The starting design is a 66-residue minibinder of three helices, set against a flavin reductase family protein from an Actinomycetota bacterium. Every structure and outcome described here comes from computation, and none from experiment.

Target: MFATGVTVITTLAGDQAHGMTANAFMSVSLRPPLILISVDRRARMNALLREGARYGVSVLEASQARLSDRFAGRETADAPEPEFEIVHDTPLVGGALAHLVARVVRCYWGGDHSLFLGQVEYVRYGEGAPLLFHGGRYEQIGQGGSDATSD

Starting design: GESEFLKFMKLSLDFLAERAEGIGSKELEELIKRARELLEKAPEDDEADREFMKVSIKLMEAIMNQ

This is the structural model for those sequences.
């Protein structure tokens, strides 16, 4: 979690979007384009992500802490309702800094987490700063506050 | 396309490197340095891309064990 920005994994459960905050996310191959995600073994997402299933990855933008809490099960009464964009028949969190759509090609056991290797079918990357979470807190300006000025 | 994903991969490693320096983990710093070197070669070198995968999996394992 601390190693990357906060990400939300999404997929369709029937005709409704289901999402959760990922424990870990890593890009692992350029050709083919592969990513690896870690999902708690007890999460509903494990039952949804079979080989061949599509899922979305939304890297949250710095202003989306309340959405992050919603997807992590920490929502409050005033949490904003998520808006989803559909790409390749796959939900993605609206307003996120980056979007990927991937298809599960392998599932591996990783202790109390499952690891899903996914082949990327779509990438969109925008402007902004990623939402960061470390030590149980969202990090302040200065942790990612200068990424808009990287050169 | 490949260009957009490569850009995303590089940005992801940059954020990870910054976080690893804050933590002070020499293991993470070394793995990230190796991953960056391999990723720079990967567009033109399939063996570098395959090695990048191995290093990235080790890196993810190391992160998960923190």

The binder's first and third helices make most of the contact. On the first, Phe5 and Phe8 lie against a largely hydrophobic surface that includes the target's Phe25, Leu100 and Val123. On the third, Met53 forms a backbone hydrogen bond with the target's Val28, while Met60 and Met64 lie near its Ala24. Residues from all three helices gather around the target loop carrying Leu30 and Arg31.

The first trial, Met9Gln, is predicted to bind far worse than the starting design. Met9, on the first helix, rests against the target's Ser27, Ser29 and Leu30, whereas the variant cannot be placed with confidence. Glutamine is about as long as methionine, so the likely problem is burying a polar amide where a nonpolar chain fitted.

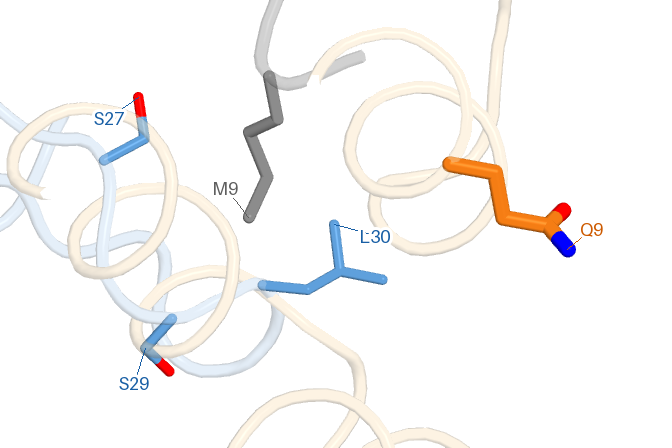
Met9Gln laid onto the earlier pose beside Ser27, Ser29 and Leu30, with the old side chain gray, the new one orange and the target's residues blue. Throughout, dashed lines are the polar contacts of just the one model drawn; the description keeps to bonds found in a majority of the models.

Ser56Tyr, on the third helix, is also much less likely to bind, by the model. The small serine sits against the target's Val28, and with tyrosine no reliable arrangement emerges. There is probably too little room here for an aromatic ring.

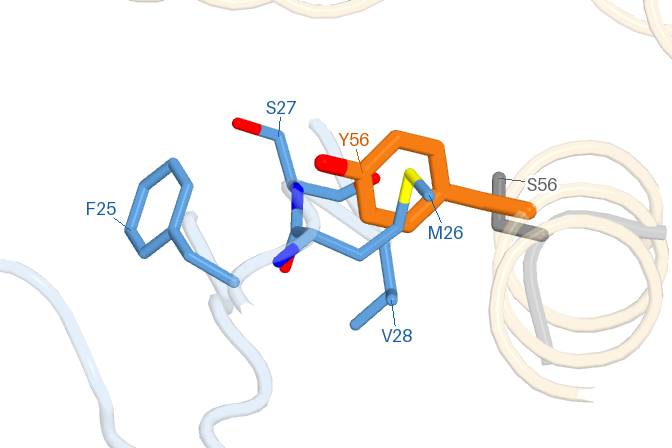
Ser56Tyr laid onto the earlier pose, with the target's Phe25, Met26, Ser27 and Val28.

With Glu44Leu, at the end of the second helix, predicted binding is far worse. Glu44 has no consistent contact with the target, yet the variant's placement is uncertain. The contacts do not explain this, though losing a negative charge in the neighborhood of the target's Arg31 may contribute.

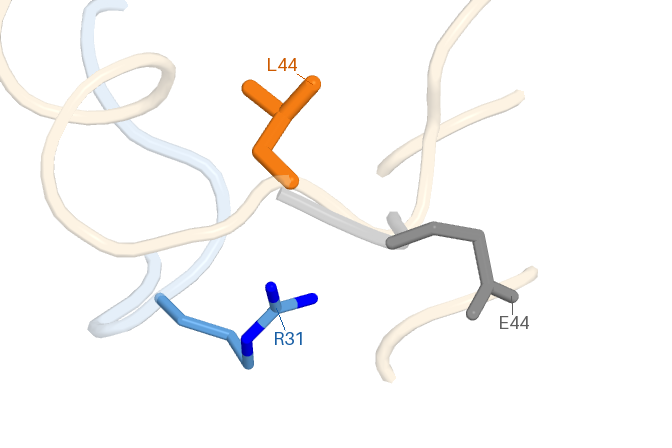
Glu44Leu laid onto the earlier pose, with the target's Arg31.

Met64Ala is predicted to bind about as well as the running best, still the starting design, and is not kept. Near the end of the third helix, methionine reaches the target's Ala24, Ser38 and His113, while alanine only grazes Gly110 and His113. The binder's Ser12 and Phe52 gain contact with the target's Met26. Either that compensates, or the long side chain adds little.

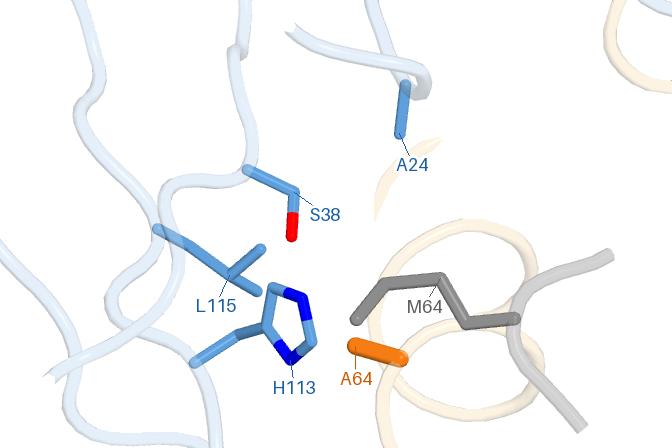
Met64Ala with the target's Ala24, Ser38, His113 and Leu115.

Phe15Val likewise leaves predicted binding about level and is set aside. Phe15, on the first helix, leans on the target's Pro130. Valine keeps that contact and adds Thr4 and Ile141, while the binder's Arg19 gains a hydrogen bond to the target's His134. The aromatic ring appears dispensable.

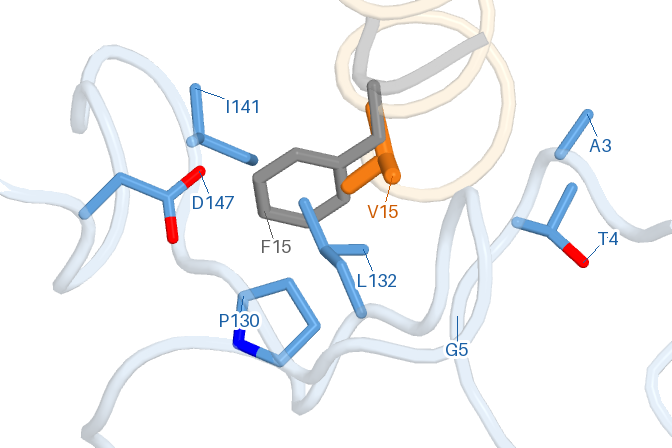
Phe15Val with target residues including Thr4, Pro130 and Ile141.

The next trial, Ala42Tyr, makes binding far less likely, by the model. Ala42, late in the second helix, hydrogen-bonds through its backbone to the target's Arg31, and the tyrosine variant finds no dependable position. A backbone bond needs no particular side chain, but it does need a close approach, which a bulky ring may obstruct.

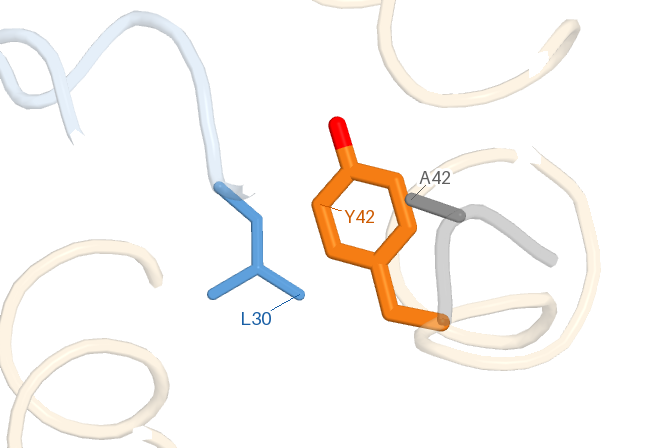
Ala42Tyr with the target's Leu30.

At the same position, Ala42Met is predicted to bind worse, though by a smaller margin. Methionine preserves the bond to the target's Arg31 and reaches Leu30, but the binder's Pro43 loses its own contact with Leu30. Together the two trials suggest a tight spot, where a flexible chain is accommodated more easily than a ring and alanine fits better than either.

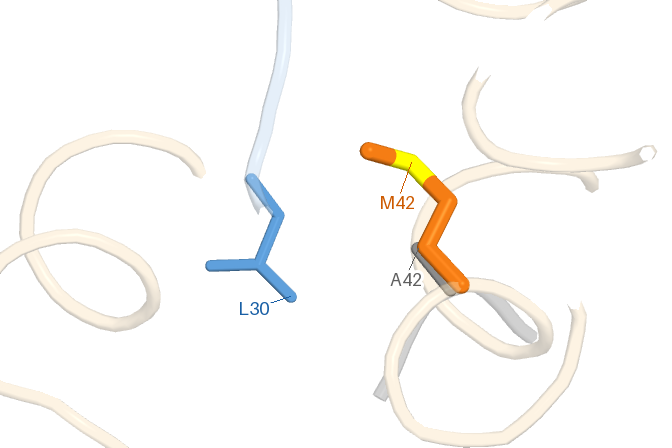
Ala42Met with the target's Leu30.

Asp45Leu, in the loop between the second and third helices, is predicted to bind much worse. Aspartate only brushes the target's Arg31, but without it the model cannot settle on a complex. So faint a contact hardly explains the loss. Aspartate may help shape the turn, or contribute negative charge near the arginine.

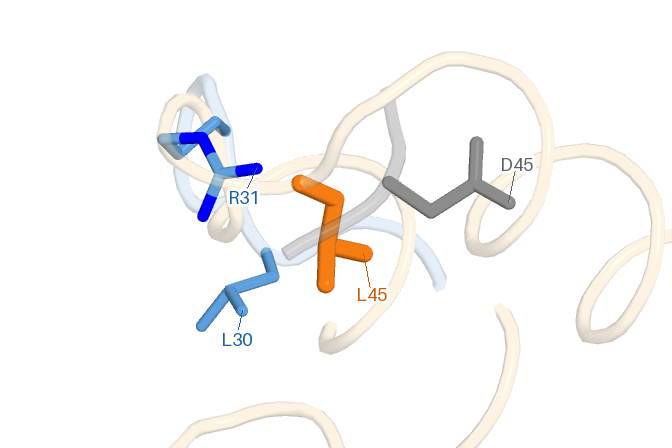
Asp45Leu laid onto the earlier pose, with the target's Leu30 and Arg31.

For Leu6Ala, the model again rates binding far less likely. Leu6, on the first helix, presses against the target's Leu30, and the alanine variant has no well-defined placement. Cutting back to a methyl group probably leaves a gap in the hydrophobic cover around that leucine.

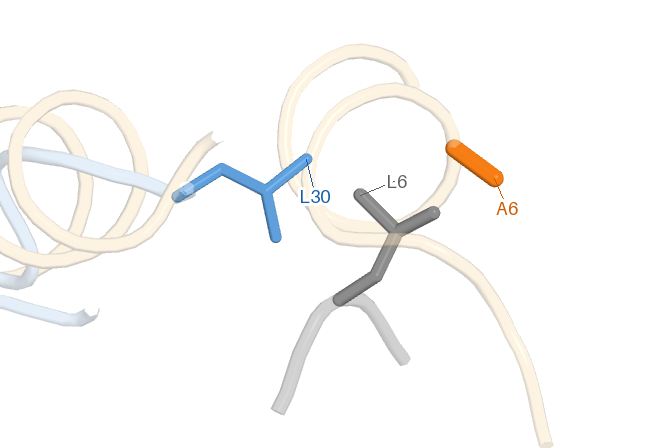
Leu6Ala laid onto the earlier pose, with the target's Leu30.

Leu11Pro brings a large drop in predicted binding. Leucine meets the target's Tyr125, whereas proline just skims Phe2. Other contacts along the first helix shift too, with the binder's Glu4, Phe8 and Phe15 leaving the target's Val123, Val59 and Pro130, respectively. Proline lacks the backbone NH that a helix uses for hydrogen bonding, so it plausibly distorts this whole stretch.

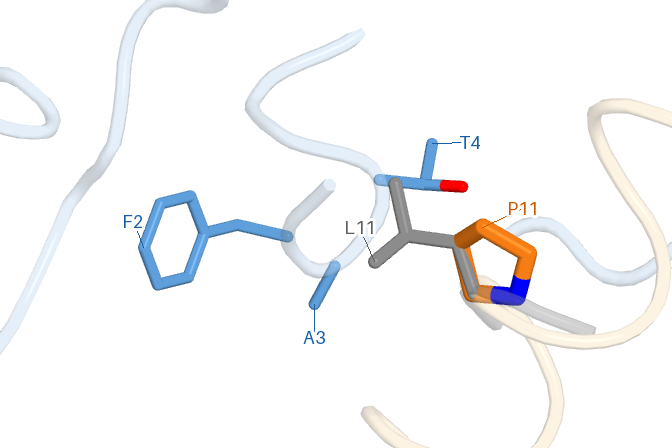
Leu11Pro, with the old binder laid onto the new pose, beside the target's Phe2, Ala3 and Thr4.

Leu28Asn, on the second helix, is predicted to bind far worse. Leu28 makes no lasting contact with the target, and the variant cannot be positioned reliably, so the interface offers no explanation. The leucine may belong to the binder's own core, where a polar asparagine would loosen the helical bundle.

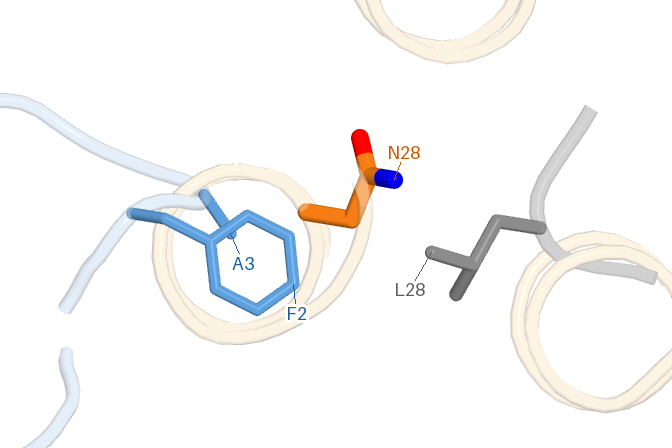
Leu28Asn laid onto the earlier pose, with the target's Phe2 and Ala3.

Phe8Ile is predicted to bind better, and it becomes the running best. Phenylalanine touches the target's Phe25, Val59, Ala98 and Leu100. Isoleucine gives up Val59, retains the others and adds Val123 and Tyr125, while the binder's Glu4 also reaches Tyr125. A compact, branched side chain stays hydrophobic and may let the first helix sit more comfortably on these strands.

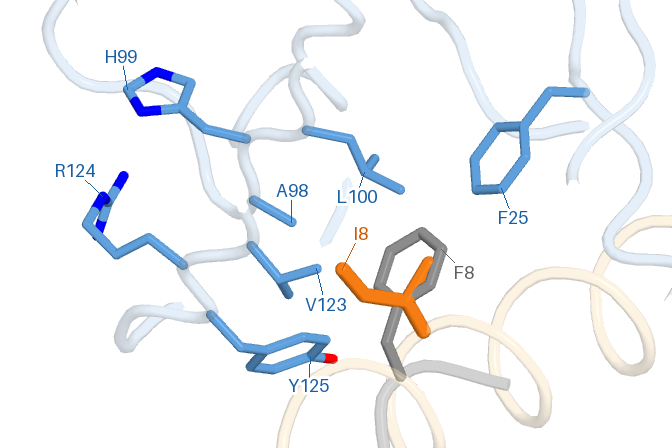
Phe8Ile with target residues including Phe25, Ala98, Leu100, Val123 and Tyr125.

On this new background, Leu11Tyr is less likely to bind, by the model, and is dropped. Tyrosine trades leucine's contact with the target's Tyr125 for Val59 and Pro130, and the binder's Glu4 and Ile8 both lose Val123. The larger ring seems to nudge the helix out of place. Leucine, moderate in size and at ease in a helix, fares better than either replacement tried.

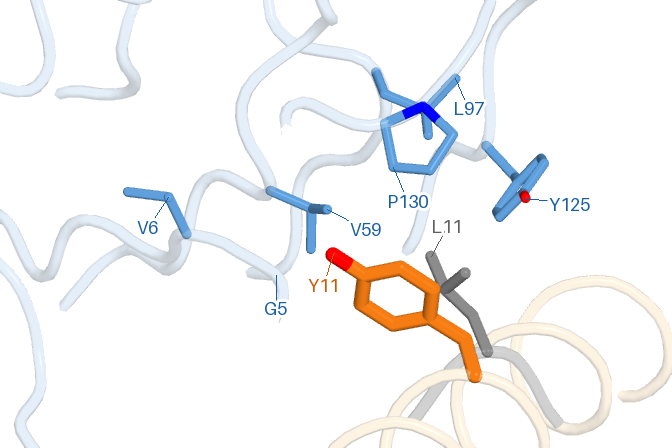
Leu11Tyr with target residues including Val59, Tyr125 and Pro130.

Asp49Tyr, early in the third helix, is predicted to bind far worse than the running best. Aspartate lies against the target's Leu30 and hydrogen-bonds to the backbone of Leu30 and Arg31. With tyrosine, the complex is no longer modelled with confidence. A short carboxylate is well suited to accepting bonds from a loop's NH groups, an arrangement that a large ring is unlikely to reproduce.

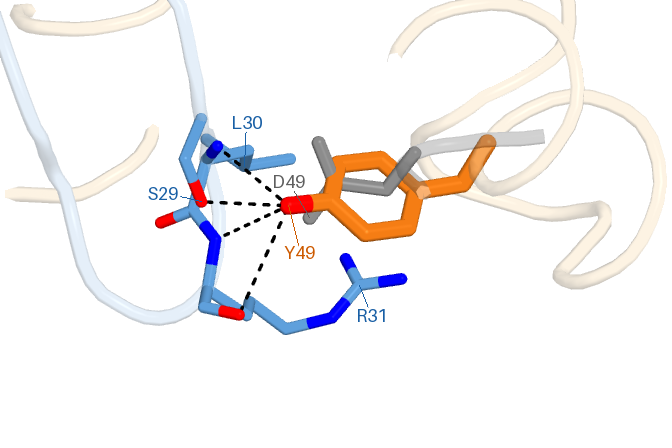
Asp49Tyr with the target's Ser29, Leu30 and Arg31.

Phe15Gln makes binding more likely, by the model, and is carried forward with Phe8Ile. In the running best, Phe15 touches the target's Gly5, Val59, Pro130 and Leu132, of which glutamine keeps only Gly5. Elsewhere, the binder's Phe5 gains the target's Ser27 and its Ser12 gains Met26, though Glu4 and Ile8 lose Val123. The contacts alone do not account for the gain. Removing the ring may let the helix settle differently, but valine brought no benefit on the earlier background, so polarity or the presence of Ile8 may also matter.

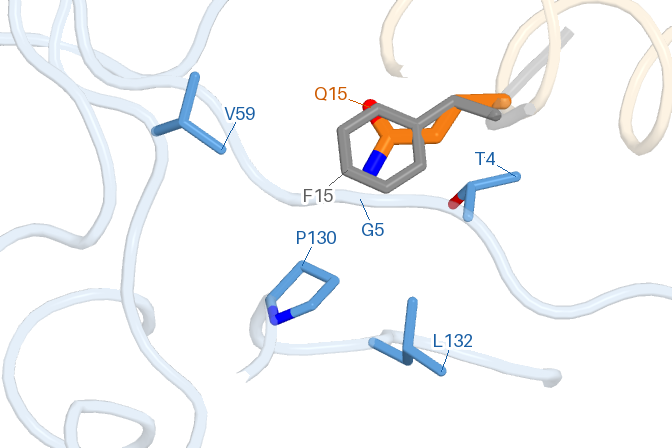
Phe15Gln with the target's Thr4, Gly5, Val59, Pro130 and Leu132.

Phe5Met is predicted to bind better still and joins the running best. Methionine retains phenylalanine's contacts with the target's Pro33, Leu100, Val120 and Val123, while giving up Ser27, Leu30 and Ile35. The binder's Met9 now reaches the target's Val28, and Asp49 gains a hydrogen bond to Ser29. A flexible nonpolar chain may fill this hollow while allowing its neighbors a closer fit.

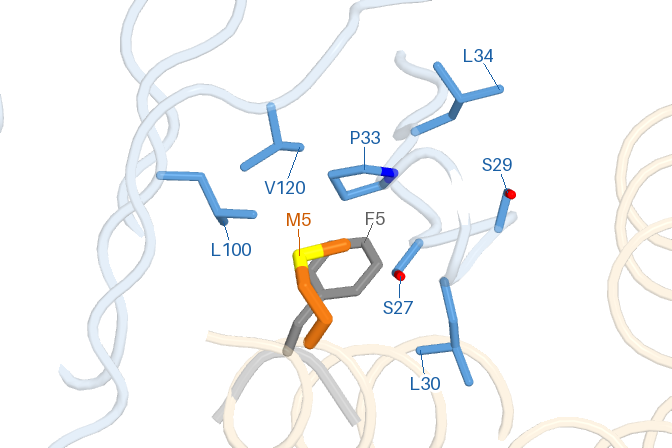
Phe5Met with target residues including Pro33, Leu100 and Val120.

Glu4Leu makes little difference to predicted binding and is not adopted. Near the start of the first helix, glutamate lies along the target's Val123 and Tyr125, and leucine touches only Val123. Neither the charge nor extra hydrophobicity appears decisive here.

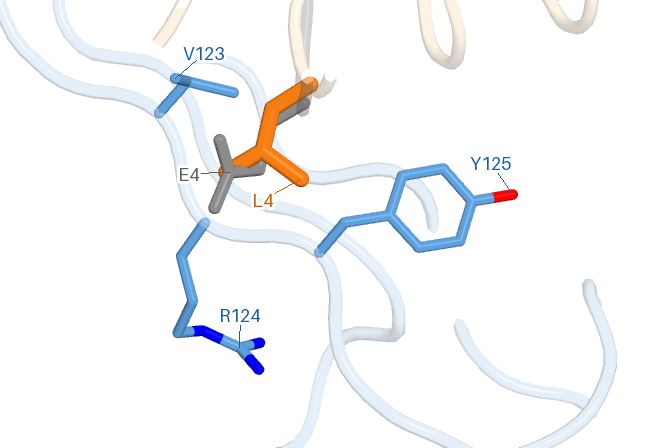
Glu4Leu with the target's Val123, Arg124 and Tyr125.

Leu16Met is about as likely to bind as the running best, by the model, so leucine stays. Both side chains reach from the first helix to the target's Met26, and methionine adds Ala24. Meanwhile, the binder's Phe52 loses Met26 and its Met53 loses Leu34 and Leu117. The exchange of similar nonpolar residues seems to redistribute contacts without a net benefit.

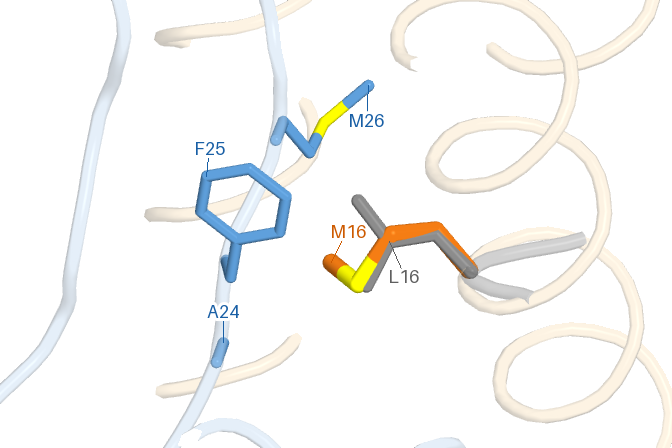
Leu16Met with the target's Ala24, Phe25 and Met26.

Leu59Val, on the third helix, is predicted to bind far worse. Leucine rests on the target's Met26, while the valine variant has no trustworthy placement. Valine is shorter and branches next to the backbone, so it may both fall short of Met26 and sit less well in the helix.

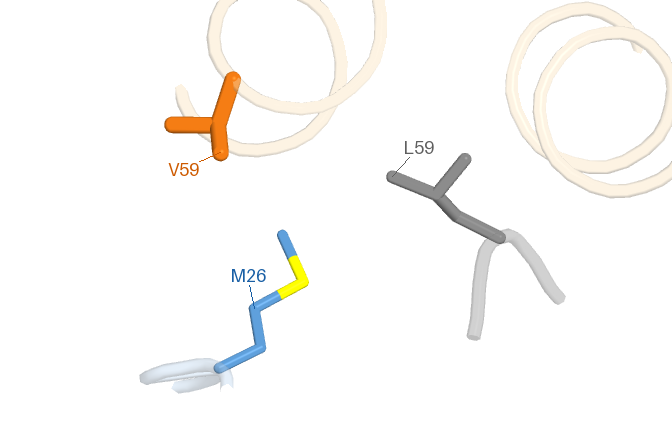
Leu59Val laid onto the earlier pose, with the target's Met26.

The best design overall is Phe5Met/Phe8Ile/Phe15Gln. It is predicted to bind far better than the start, and its interface is modelled with confidence.

Final design: GESEMLKIMKLSLDQLAERAEGIGSKELEELIKRARELLEKAPEDDEADREFMKVSIKLMEAIMNQ

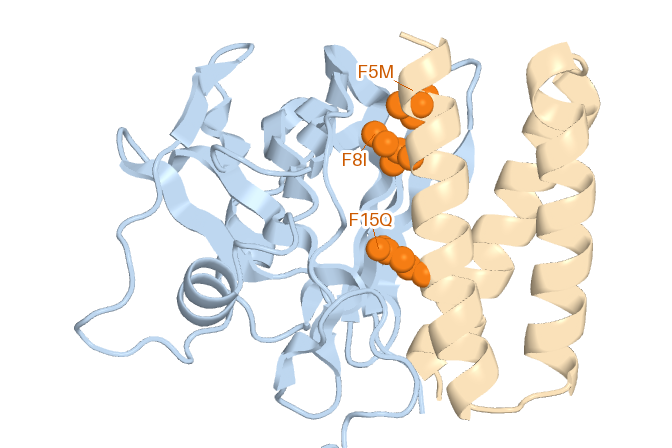
The final complex, with the target pale blue, the binder pale orange and the side chains that differ from the start as orange spheres.

For this target, the predictions favor medium-sized nonpolar side chains along the first helix. Methionine at binder position 5 and isoleucine at 8 suit the surface around the target's Leu100 better than phenylalanine does. Leu6 and Met9 should keep covering the target's Leu30, and leucine is preferred at 11. At 15, glutamine is favored even though it touches less of the target than phenylalanine. Positions 4, 16 and 64 tolerate the replacements tried.

The third helix holds the target's strand from Ala24 to Val28, using Leu59 against Met26, a small residue at binder position 56, and the untested Phe52, Met53 and Met60. At the target's Leu30 and Arg31, the predictions favor a close, partly polar fit, with alanine at binder position 42 and aspartate at 49 bonding to the loop. The salt bridges from Glu2 and Asp46 to Arg31 persist in the final design, although neither residue was edited.

The predictions argue against bulky rings at binder positions 11, 42, 49 and 56, proline at 11, a polar amide at 9 and shorter side chains at 6 and 59. They also favor keeping Leu28, Glu44 and Asp45, which shows that a binder residue with little or no target contact is not necessarily free to change.